Nanobody mutations against phosphoribosyl-AMP cyclohydrolase

The target is phosphoribosyl-AMP cyclohydrolase from Nitrosopumilaceae: MLKTINEIDFEKRNGLIPVVVQDINTKDIVMLAYINKNALSKTMDTGNAWFWSTSHNKMWMKGEESGNIQPVKKILVDCDSDAIVYLVDSFKPVCHTGNKSCFHNELQ

The starting nanobody, numbered sequentially along its chain, is: QVQLVESGGGLVQPGGRLRLSCAASGFLSGIYISQWYRQSPGTERELVAAINTLTGETDYGDSVKGRFTISRDNAKTTVYLEMNSLKPEDTATYYCSAQKGLDEYWGRGTQVTVSS

Predicted starting complex, target first:
């Protein structure tokens, strides 16, 4: 089912929702971050992955400093419309460690 | 509404070079990402290079990094793929694509064959 940006529940968490970034080919979970409505709108308008930094209180685009772009191919919305997935086709991991995913360490 | 046409493919010896072009026409406003993909028979399409046409930032697959360069002209109507030090493994149909927001547009492809 198609949803519009106005159907996304940003009010539940004070203007923010979690976003999971998933590689469209490997299905790896790349990272988890947060977005507000403006960041989501910018992602939809540009195809670039935009986020909200809770630590710096500003929008940022993935790759704007590192040069690792994350083209967003599709956006999925969960059943409650309070979380999303960016499906990306990307070459490089988001981590400075050289891994394709920030989720590469195992908790024991 | 956006139409893409690739050109510049052909037969080349290993170690050779080619320059692919992707000419865009139609309603071009709002295109922020352009990409090159390649596909050999029996395989899935592989992302080869990408450029953020708004910022000029580029990215490459590991197998082509240092050998291939993606670029665009100043009018942002043509995207190029400069291919150096070509290997038989680079033999594929090369496709350009452009993203207008989340909408993707694709060319029909151009064949690159590197003889060994």
């Amino acid at each position: 089912m198609l949803k519009t940006i106005n159907e996304i529940d940003f009010e539940k968490r004070n203007g923010l929702i979690p976003v999971v970034v998933q590689d469209i080919n490997t299905k790896d979970i790349v990272m988890l971050a947060y977005i507000n409505k403006n960041a989501l709108s910018k992602t939809m308008d540009t195809g670039n992955a935009w986020f909200w930094s809770t630590s710096h209180n500003k929008m940022w685009m993935k790759g704007e400093e590192s040069g690792n772009i994350q083209p967003v191919k599709k956006i999925l919305v969960d059943c409650d419309s309070d979380a999303i997935v960016y499906l990306v086709d990307s070459f490089k991991p988001v981590c400075h460690t050289g891994n394709k995913s920030c989720f590469h360490n195992e908790l024991q | 509404q956006v139409q893409l046409v690739e050109s510049g493919g052909g037969l080349v010896q290993p170690g050779g070079r080619l320059r692919l072009s992707c000419a865009a026409s139609g309603f071009l406003s709002g295109i922020y990402i352009s990409q090159w993909y390649r596909q050999s028979p029996g395989t899935e399409r592989e992302l080869v290079a990408a450029i953020n046409t708004l910022t000029g930032e580029t990215d490459y697959g590991d197998s082509v990094k240092g050998r291939f360069t993606i670029s665009r002209d100043n009018a942002k109507t043509t995207v190029y793929l400069e291919m150096n030090s070509l290997k038989p493994e680079d033999t594929a149909t090369y496709y350009c694509s452009a993203q207008k927001g989340l909408d993707e547009y694709w060319g029909r492809g151009t064949q690159v064959t590197v003889s060994s």

All structures and binding changes here come from a model's predictions for each variant, not from measurement.

The starting nanobody is the initial template, or best design so far. The first design makes L102→G in CDR3, where the leucine rests against the target's V72 and I75. Computed binding drops sharply, and the model cannot place the nanobody reliably. Glycine probably leaves this hydrophobic patch uncovered and loosens the loop.

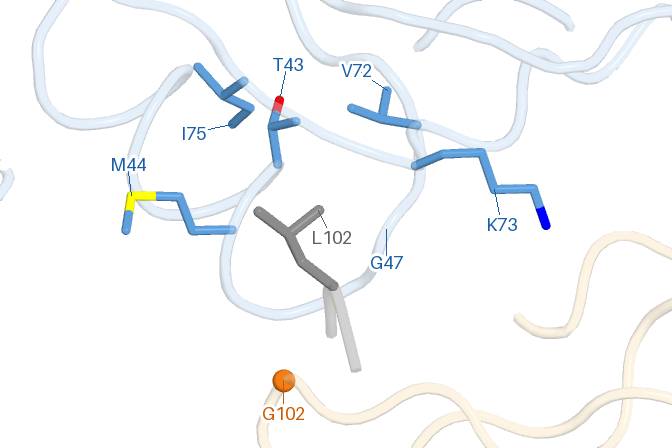
L102→G laid onto the template's pose near the target's V72 and I75, with the old side chain gray, the new one orange and target residues blue. Only one of the repeated predictions is pictured each time, with dashes for its possible hydrogen bonds; the description keeps to bonds found in a majority of the models.

I33→T alters a CDR1 residue that lies against the target's G47, N48 and P71. The mutation is predicted to be strongly deleterious. No dependable pose emerges, which suggests that threonine, though branched like isoleucine, is too small or polar here.

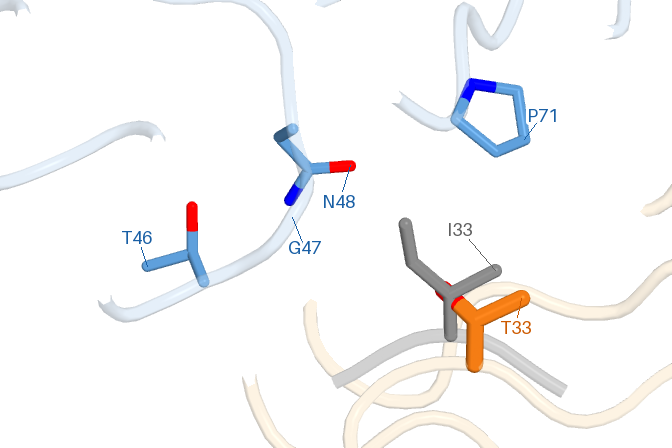
I33→T with the target's T46, G47, N48 and P71.

Also in CDR1, G30→F replaces a glycine that only grazes the target's D45. Computed binding goes down. The phenylalanine finds no lasting partner, and the nanobody's Q99 stops packing against the target's K73, so the ring may disturb the fit indirectly.

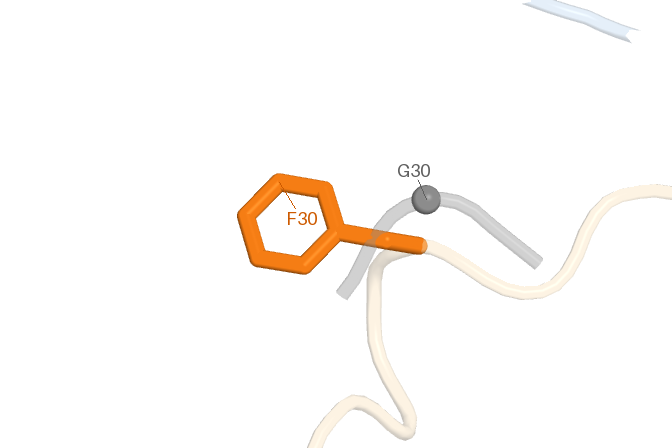
G30→F, with no target residue close enough to be drawn.

G30→D puts an acid at the same position, at the fringe of the target's D45. This is predicted to be neutral. Aspartate makes no consistent contact either, so glycine appears dispensable, although not every replacement is tolerated. The template is unchanged.

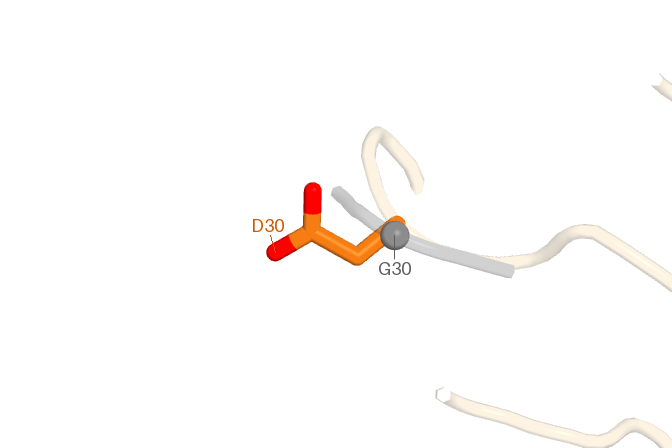
G30→D, with no target residue near enough to show.

Y32→F and I33→D change neighboring CDR1 residues, the tyrosine leaning on the target's T46 and the isoleucine on G47, N48 and P71. The pair is predicted to weaken binding greatly, leaving the pose uncertain. Burying a charge at position 33 is a plausible cause, but the lost tyrosine hydroxyl is not tested separately.

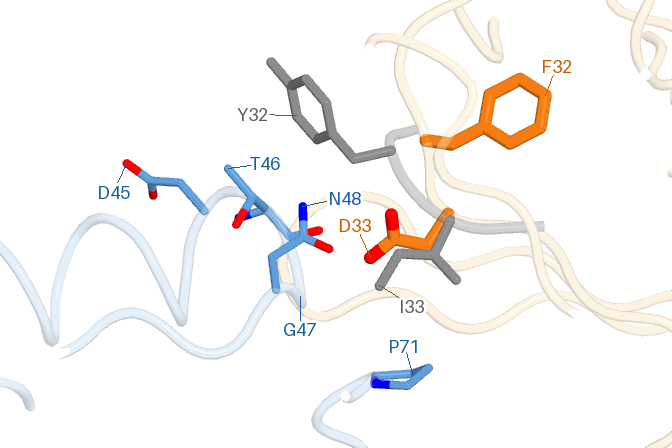
Y32→F and I33→D laid onto the template's pose beside the target's T46, G47, N48 and P71.

The next design combines N52→S in CDR2 with Q99→E in CDR3. The asparagine hydrogen-bonds to the target's N48, while the glutamine bonds to the V72 backbone and to K73, against which it also packs. Computed binding falls steeply, and no trustworthy complex forms. Serine may be too short to reach its partner, and glutamate lacks glutamine's hydrogen-bond donor; either could be responsible.

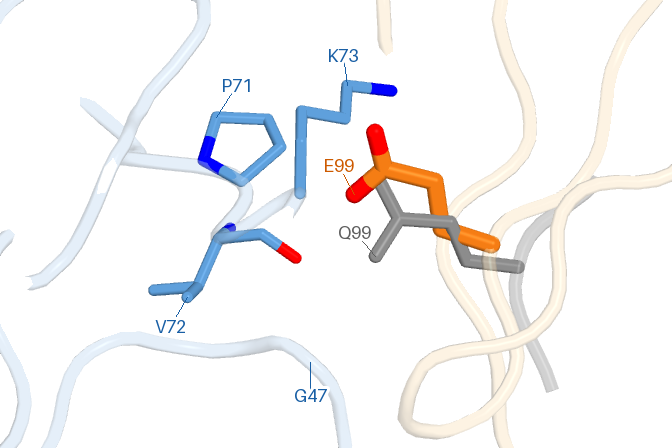
Q99→E laid onto the template's pose near the target's P71, V72 and K73.

L102→D and E104→D both fall in CDR3, where the leucine covers the target's V72 and I75 and the glutamate forms a salt bridge with K73. Together they are predicted to be highly deleterious. The model settles on no clear arrangement, perhaps because one aspartate brings charge to a nonpolar patch and the other has less reach toward the lysine.

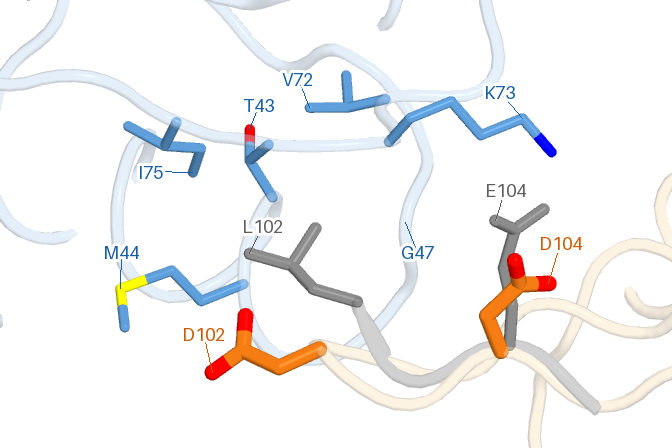
L102→D and E104→D laid onto the template's pose by the target's V72, K73 and I75.

I33→S is paired with T53→G in CDR2. The isoleucine sits on the target's G47, N48 and P71, whereas the threonine has no regular contact. Computed binding goes down by a wide margin, again without a reliable pose. Lost bulk at position 33 would fit the threonine result, though a new glycine could also make CDR2 floppier.

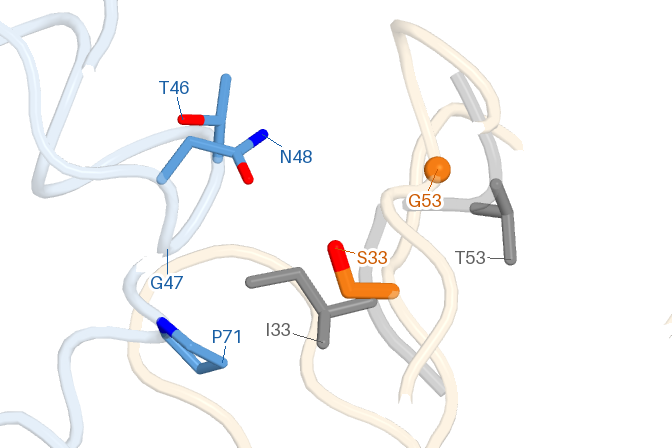
I33→S and T53→G laid onto the template's pose near the target's G47, N48 and P71.

In CDR2, T58→V and D59→W replace a threonine that brushes the target's G67 and an aspartate that presses against I69, F91 and K92. The design is predicted to weaken binding severely. Its placement is too uncertain to read contacts from, but tryptophan may simply be too large for the space.

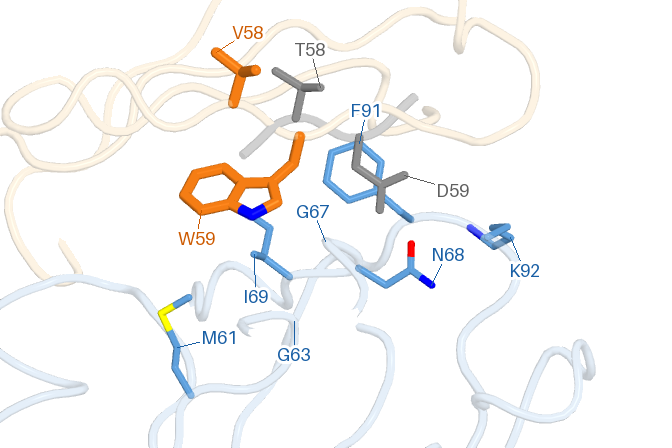
T58→V and D59→W with the target's G67, I69, F91 and K92.

T58→Y and D59→G change the same two residues, one skimming the target's G67 and the other lying on I69, F91 and K92. This combination is predicted to strengthen binding, and it becomes the template. Y58 still only skims G67, and G59 lightly touches G67, N68 and F91. Elsewhere, the nanobody's Q35, Y37 and E46 gain packing on the target's P71, D89 and K92 respectively, and its K65 no longer sits near the like-charged K92. Removing the aspartate side chain may let the surfaces settle together, though neither mutation is tested alone.

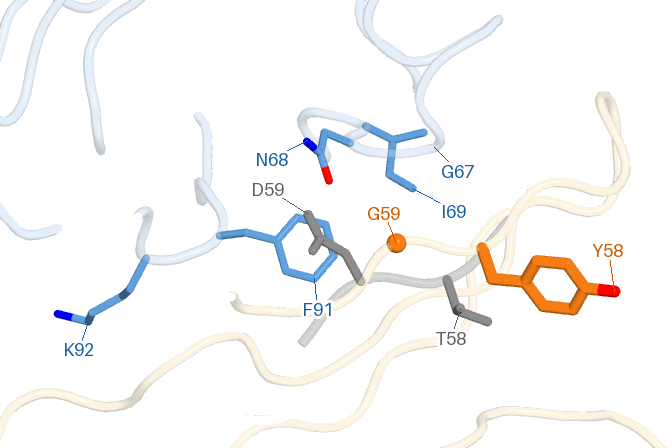
T58→Y and D59→G with the target's G67, N68, I69, F91 and K92.

On the new template, I33→S is made alone, replacing an isoleucine that now contacts the target's I69 as well as G47, N48 and P71. Computed binding declines. Serine makes only glancing contacts, and the nanobody's Y32 and N52 lose their packing on the target's T46 and I69. New contacts, including a hydrogen bond from N52 to the target's T46 backbone, apparently cannot replace the missing bulk.

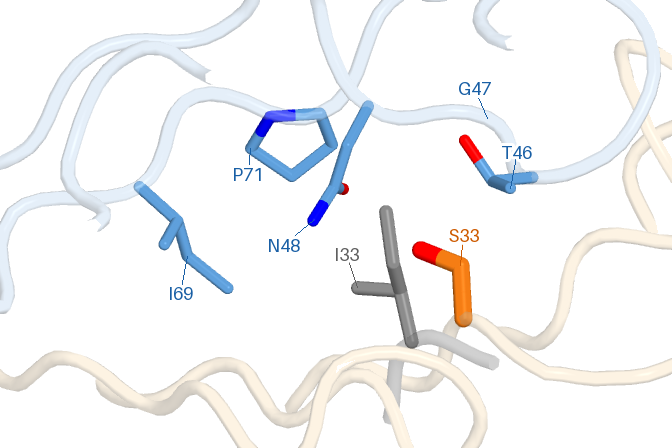
I33→S with the target's T46, G47, N48, I69 and P71.

I33→N places an amide at that same spot among the target's G47, N48, I69 and P71. It is predicted to be deleterious. Asparagine hydrogen-bonds to the target's N48 and the backbone of T46 and G47, but the isoleucine's packing is gone, as is that of the nanobody's N52 on I69 and D62 on P93. Filling this site seems to matter more than adding polar bonds.

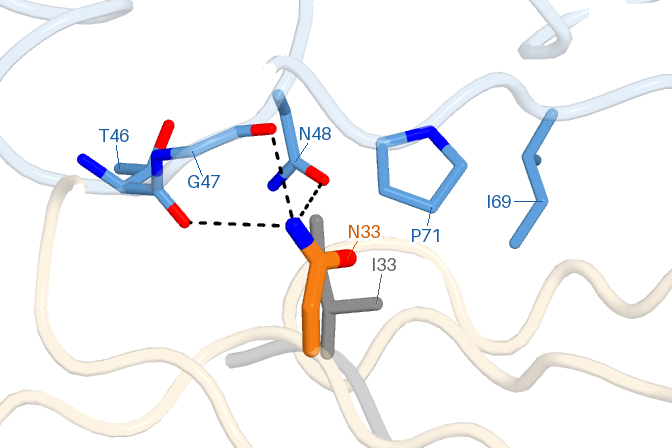
I33→N with the target's T46, G47, N48, I69 and P71.

I33→L comes with G101→L in CDR3. The isoleucine spans the target's G47, N48, I69 and P71, and the glycine lies loosely along M44 to G47. The two are predicted to weaken binding substantially. L33 keeps only P71, L101 just reaches M44, and the nanobody's N52, L54 and T55 lose packing contacts. Leucine may be the wrong shape at 33, or a side chain at 101 may wedge the surfaces apart.

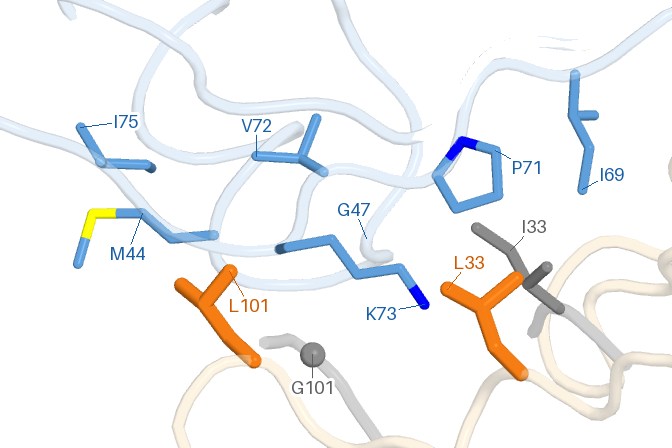
I33→L and G101→L with the target's M44, G47, I69 and P71.

I33→Y, again over the target's G47, N48, I69 and P71, is joined by E57→H, at a CDR2 glutamate resting on the target's G67. Computed binding stays about level, and the template is kept. Tyrosine preserves the isoleucine's contacts and adds a hydrogen bond to N48, while histidine still rests on G67. The nanobody's Q35, L47 and N52 lose some packing, which may offset any gain. A large ring thus seems acceptable at 33, at least alongside H57.

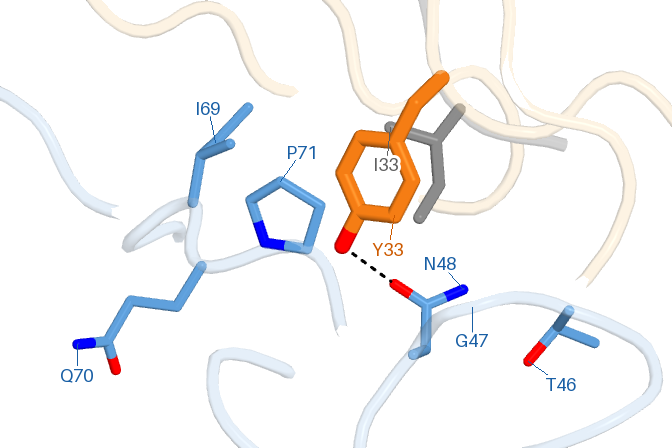
I33→Y with the target's G47, N48, I69 and P71.

E57→D and L102→M alter the glutamate on the target's G67 and the leucine on V72 and I75. The design is predicted to weaken binding. Methionine spreads across the target's M44 and V72 to I75, but aspartate makes only faint contacts, including one with the acidic E64, and the nanobody's E46, L54 and T55 lose packing. The shorter acid may be at fault, although methionine's wider reach does not prove it harmless.

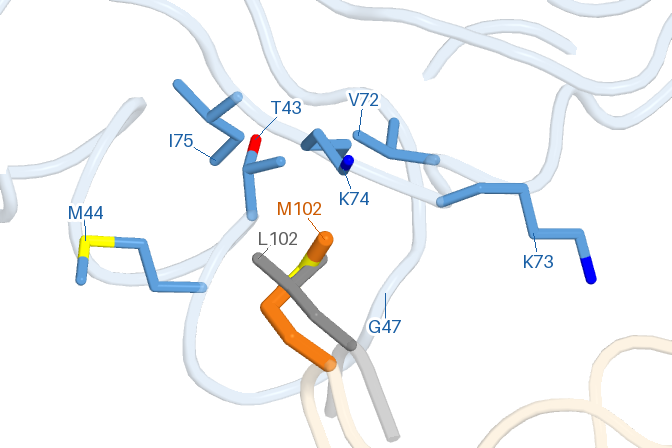
L102→M with the target's M44, V72, K73, K74 and I75.

L54→T changes a CDR2 leucine that leans on the target's T46. The predicted effect is neutral, so the template stays. Threonine has no persistent contact, and the neighboring T55 comes off the target's M61, suggesting that these contacts contribute little.

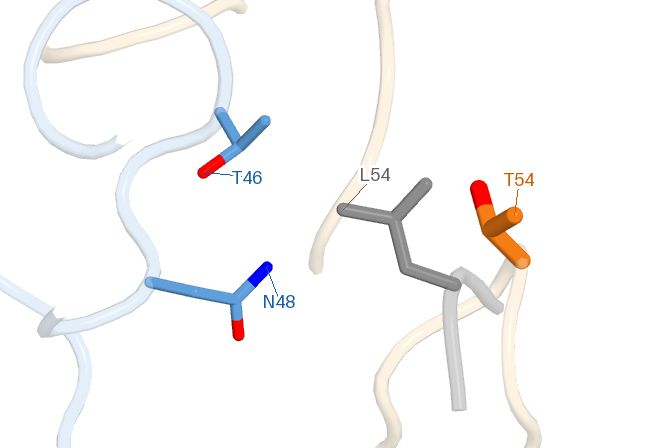
L54→T with the target's T46 and N48.

Q35→D replaces a CDR1 glutamine that packs against the target's P71 and hydrogen-bonds to K73. Computed binding goes down sharply. Aspartate scarcely reaches either residue, and the nanobody's N52 loses its packing on the target's I69. Although an acid might seem a natural partner for lysine, this one is probably too short, and costly to bury without a good partner.

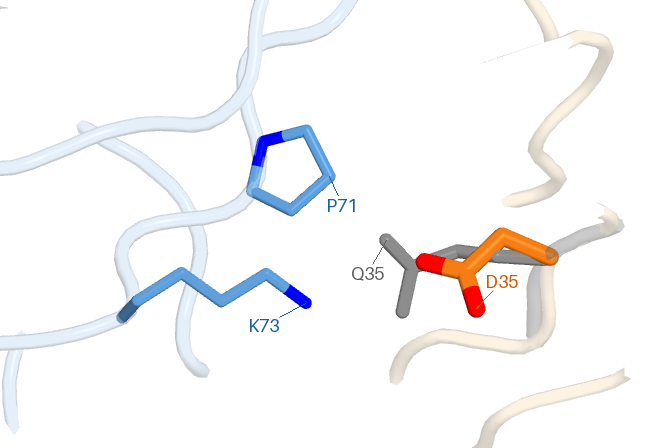
Q35→D with the target's P71 and K73.

E57→R reverses the charge of the CDR2 residue lying on the target's G67. The mutation is predicted to be beneficial and is carried into the template. Arginine keeps the G67 contact, packs along the target's E65, bonds to its backbone and forms a salt bridge with it, while the nanobody's E46 loses its packing on the target's K92. A long, positive side chain likely suits this loop, which carries both E64 and E65.

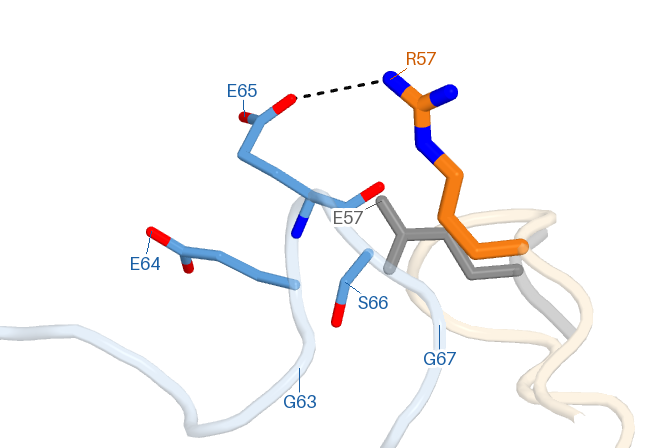
E57→R with the target's E64, E65, S66 and G67.

L54→F and T55→V change adjacent CDR2 residues, the leucine touching the target's T46 and the threonine M61 and E64. Computed binding decreases. Valine keeps the threonine's partners, but phenylalanine moves onto the target's K42 and W50. The nanobody's R57 loses its salt bridge and I33 its packing on the target's N48, so one or both mutations may shift the loop away from more valuable contacts.

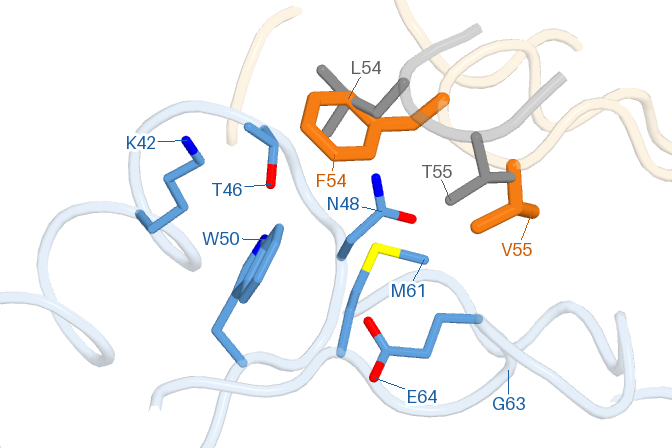
L54→F and T55→V with the target's K42, T46, W50, M61 and E64.

The best design overall carries E57→R, T58→Y and D59→G. It is predicted to bind much better than the starting nanobody, with moderate confidence in the modelled interface. Its sequence is: QVQLVESGGGLVQPGGRLRLSCAASGFLSGIYISQWYRQSPGTERELVAAINTLTGRYGYGDSVKGRFTISRDNAKTTVYLEMNSLKPEDTATYYCSAQKGLDEYWGRGTQVTVSS

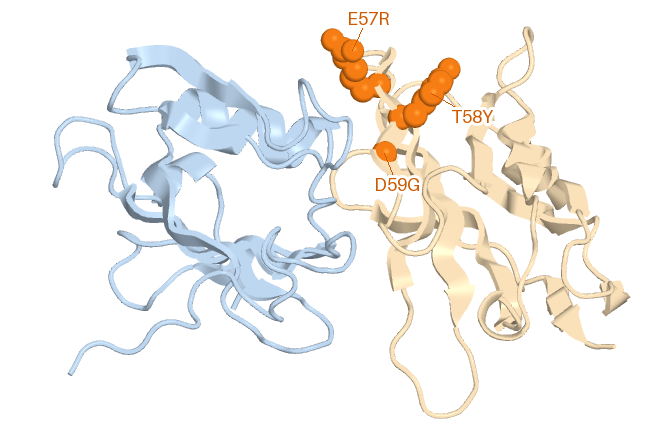
The final complex, with the target pale blue, the nanobody pale orange and the side chains that differ from the start as orange spheres.

For this target, the predictions favor a bulky, largely nonpolar side chain at nanobody position 33 over the target's G47, N48, I69 and P71, either isoleucine or possibly tyrosine, and leucine at 102 over V72 and I75. The target's K73 is held by the nanobody's Q35, Y37, Q99 and E104. Glutamine's reach appears important at 35, while the evidence for Q99, E104 and the N52 bond to the target's N48 comes only from paired mutations.

In CDR2, the predictions favor arginine at 57 against the target's E65, and Y58 together with G59. In the final model, G59 makes a backbone hydrogen bond with the target's G67, and the nanobody's Y60 and D62 add bonds to N68 and K92. Positions 30 and 54 tolerate aspartate and threonine respectively. The changes to avoid are small or polar residues at 33, glycine at 102, aspartate at 35 and phenylalanine at 30. Added bulk at 54, 59 or 101 is also suspect, though each is seen only alongside another mutation.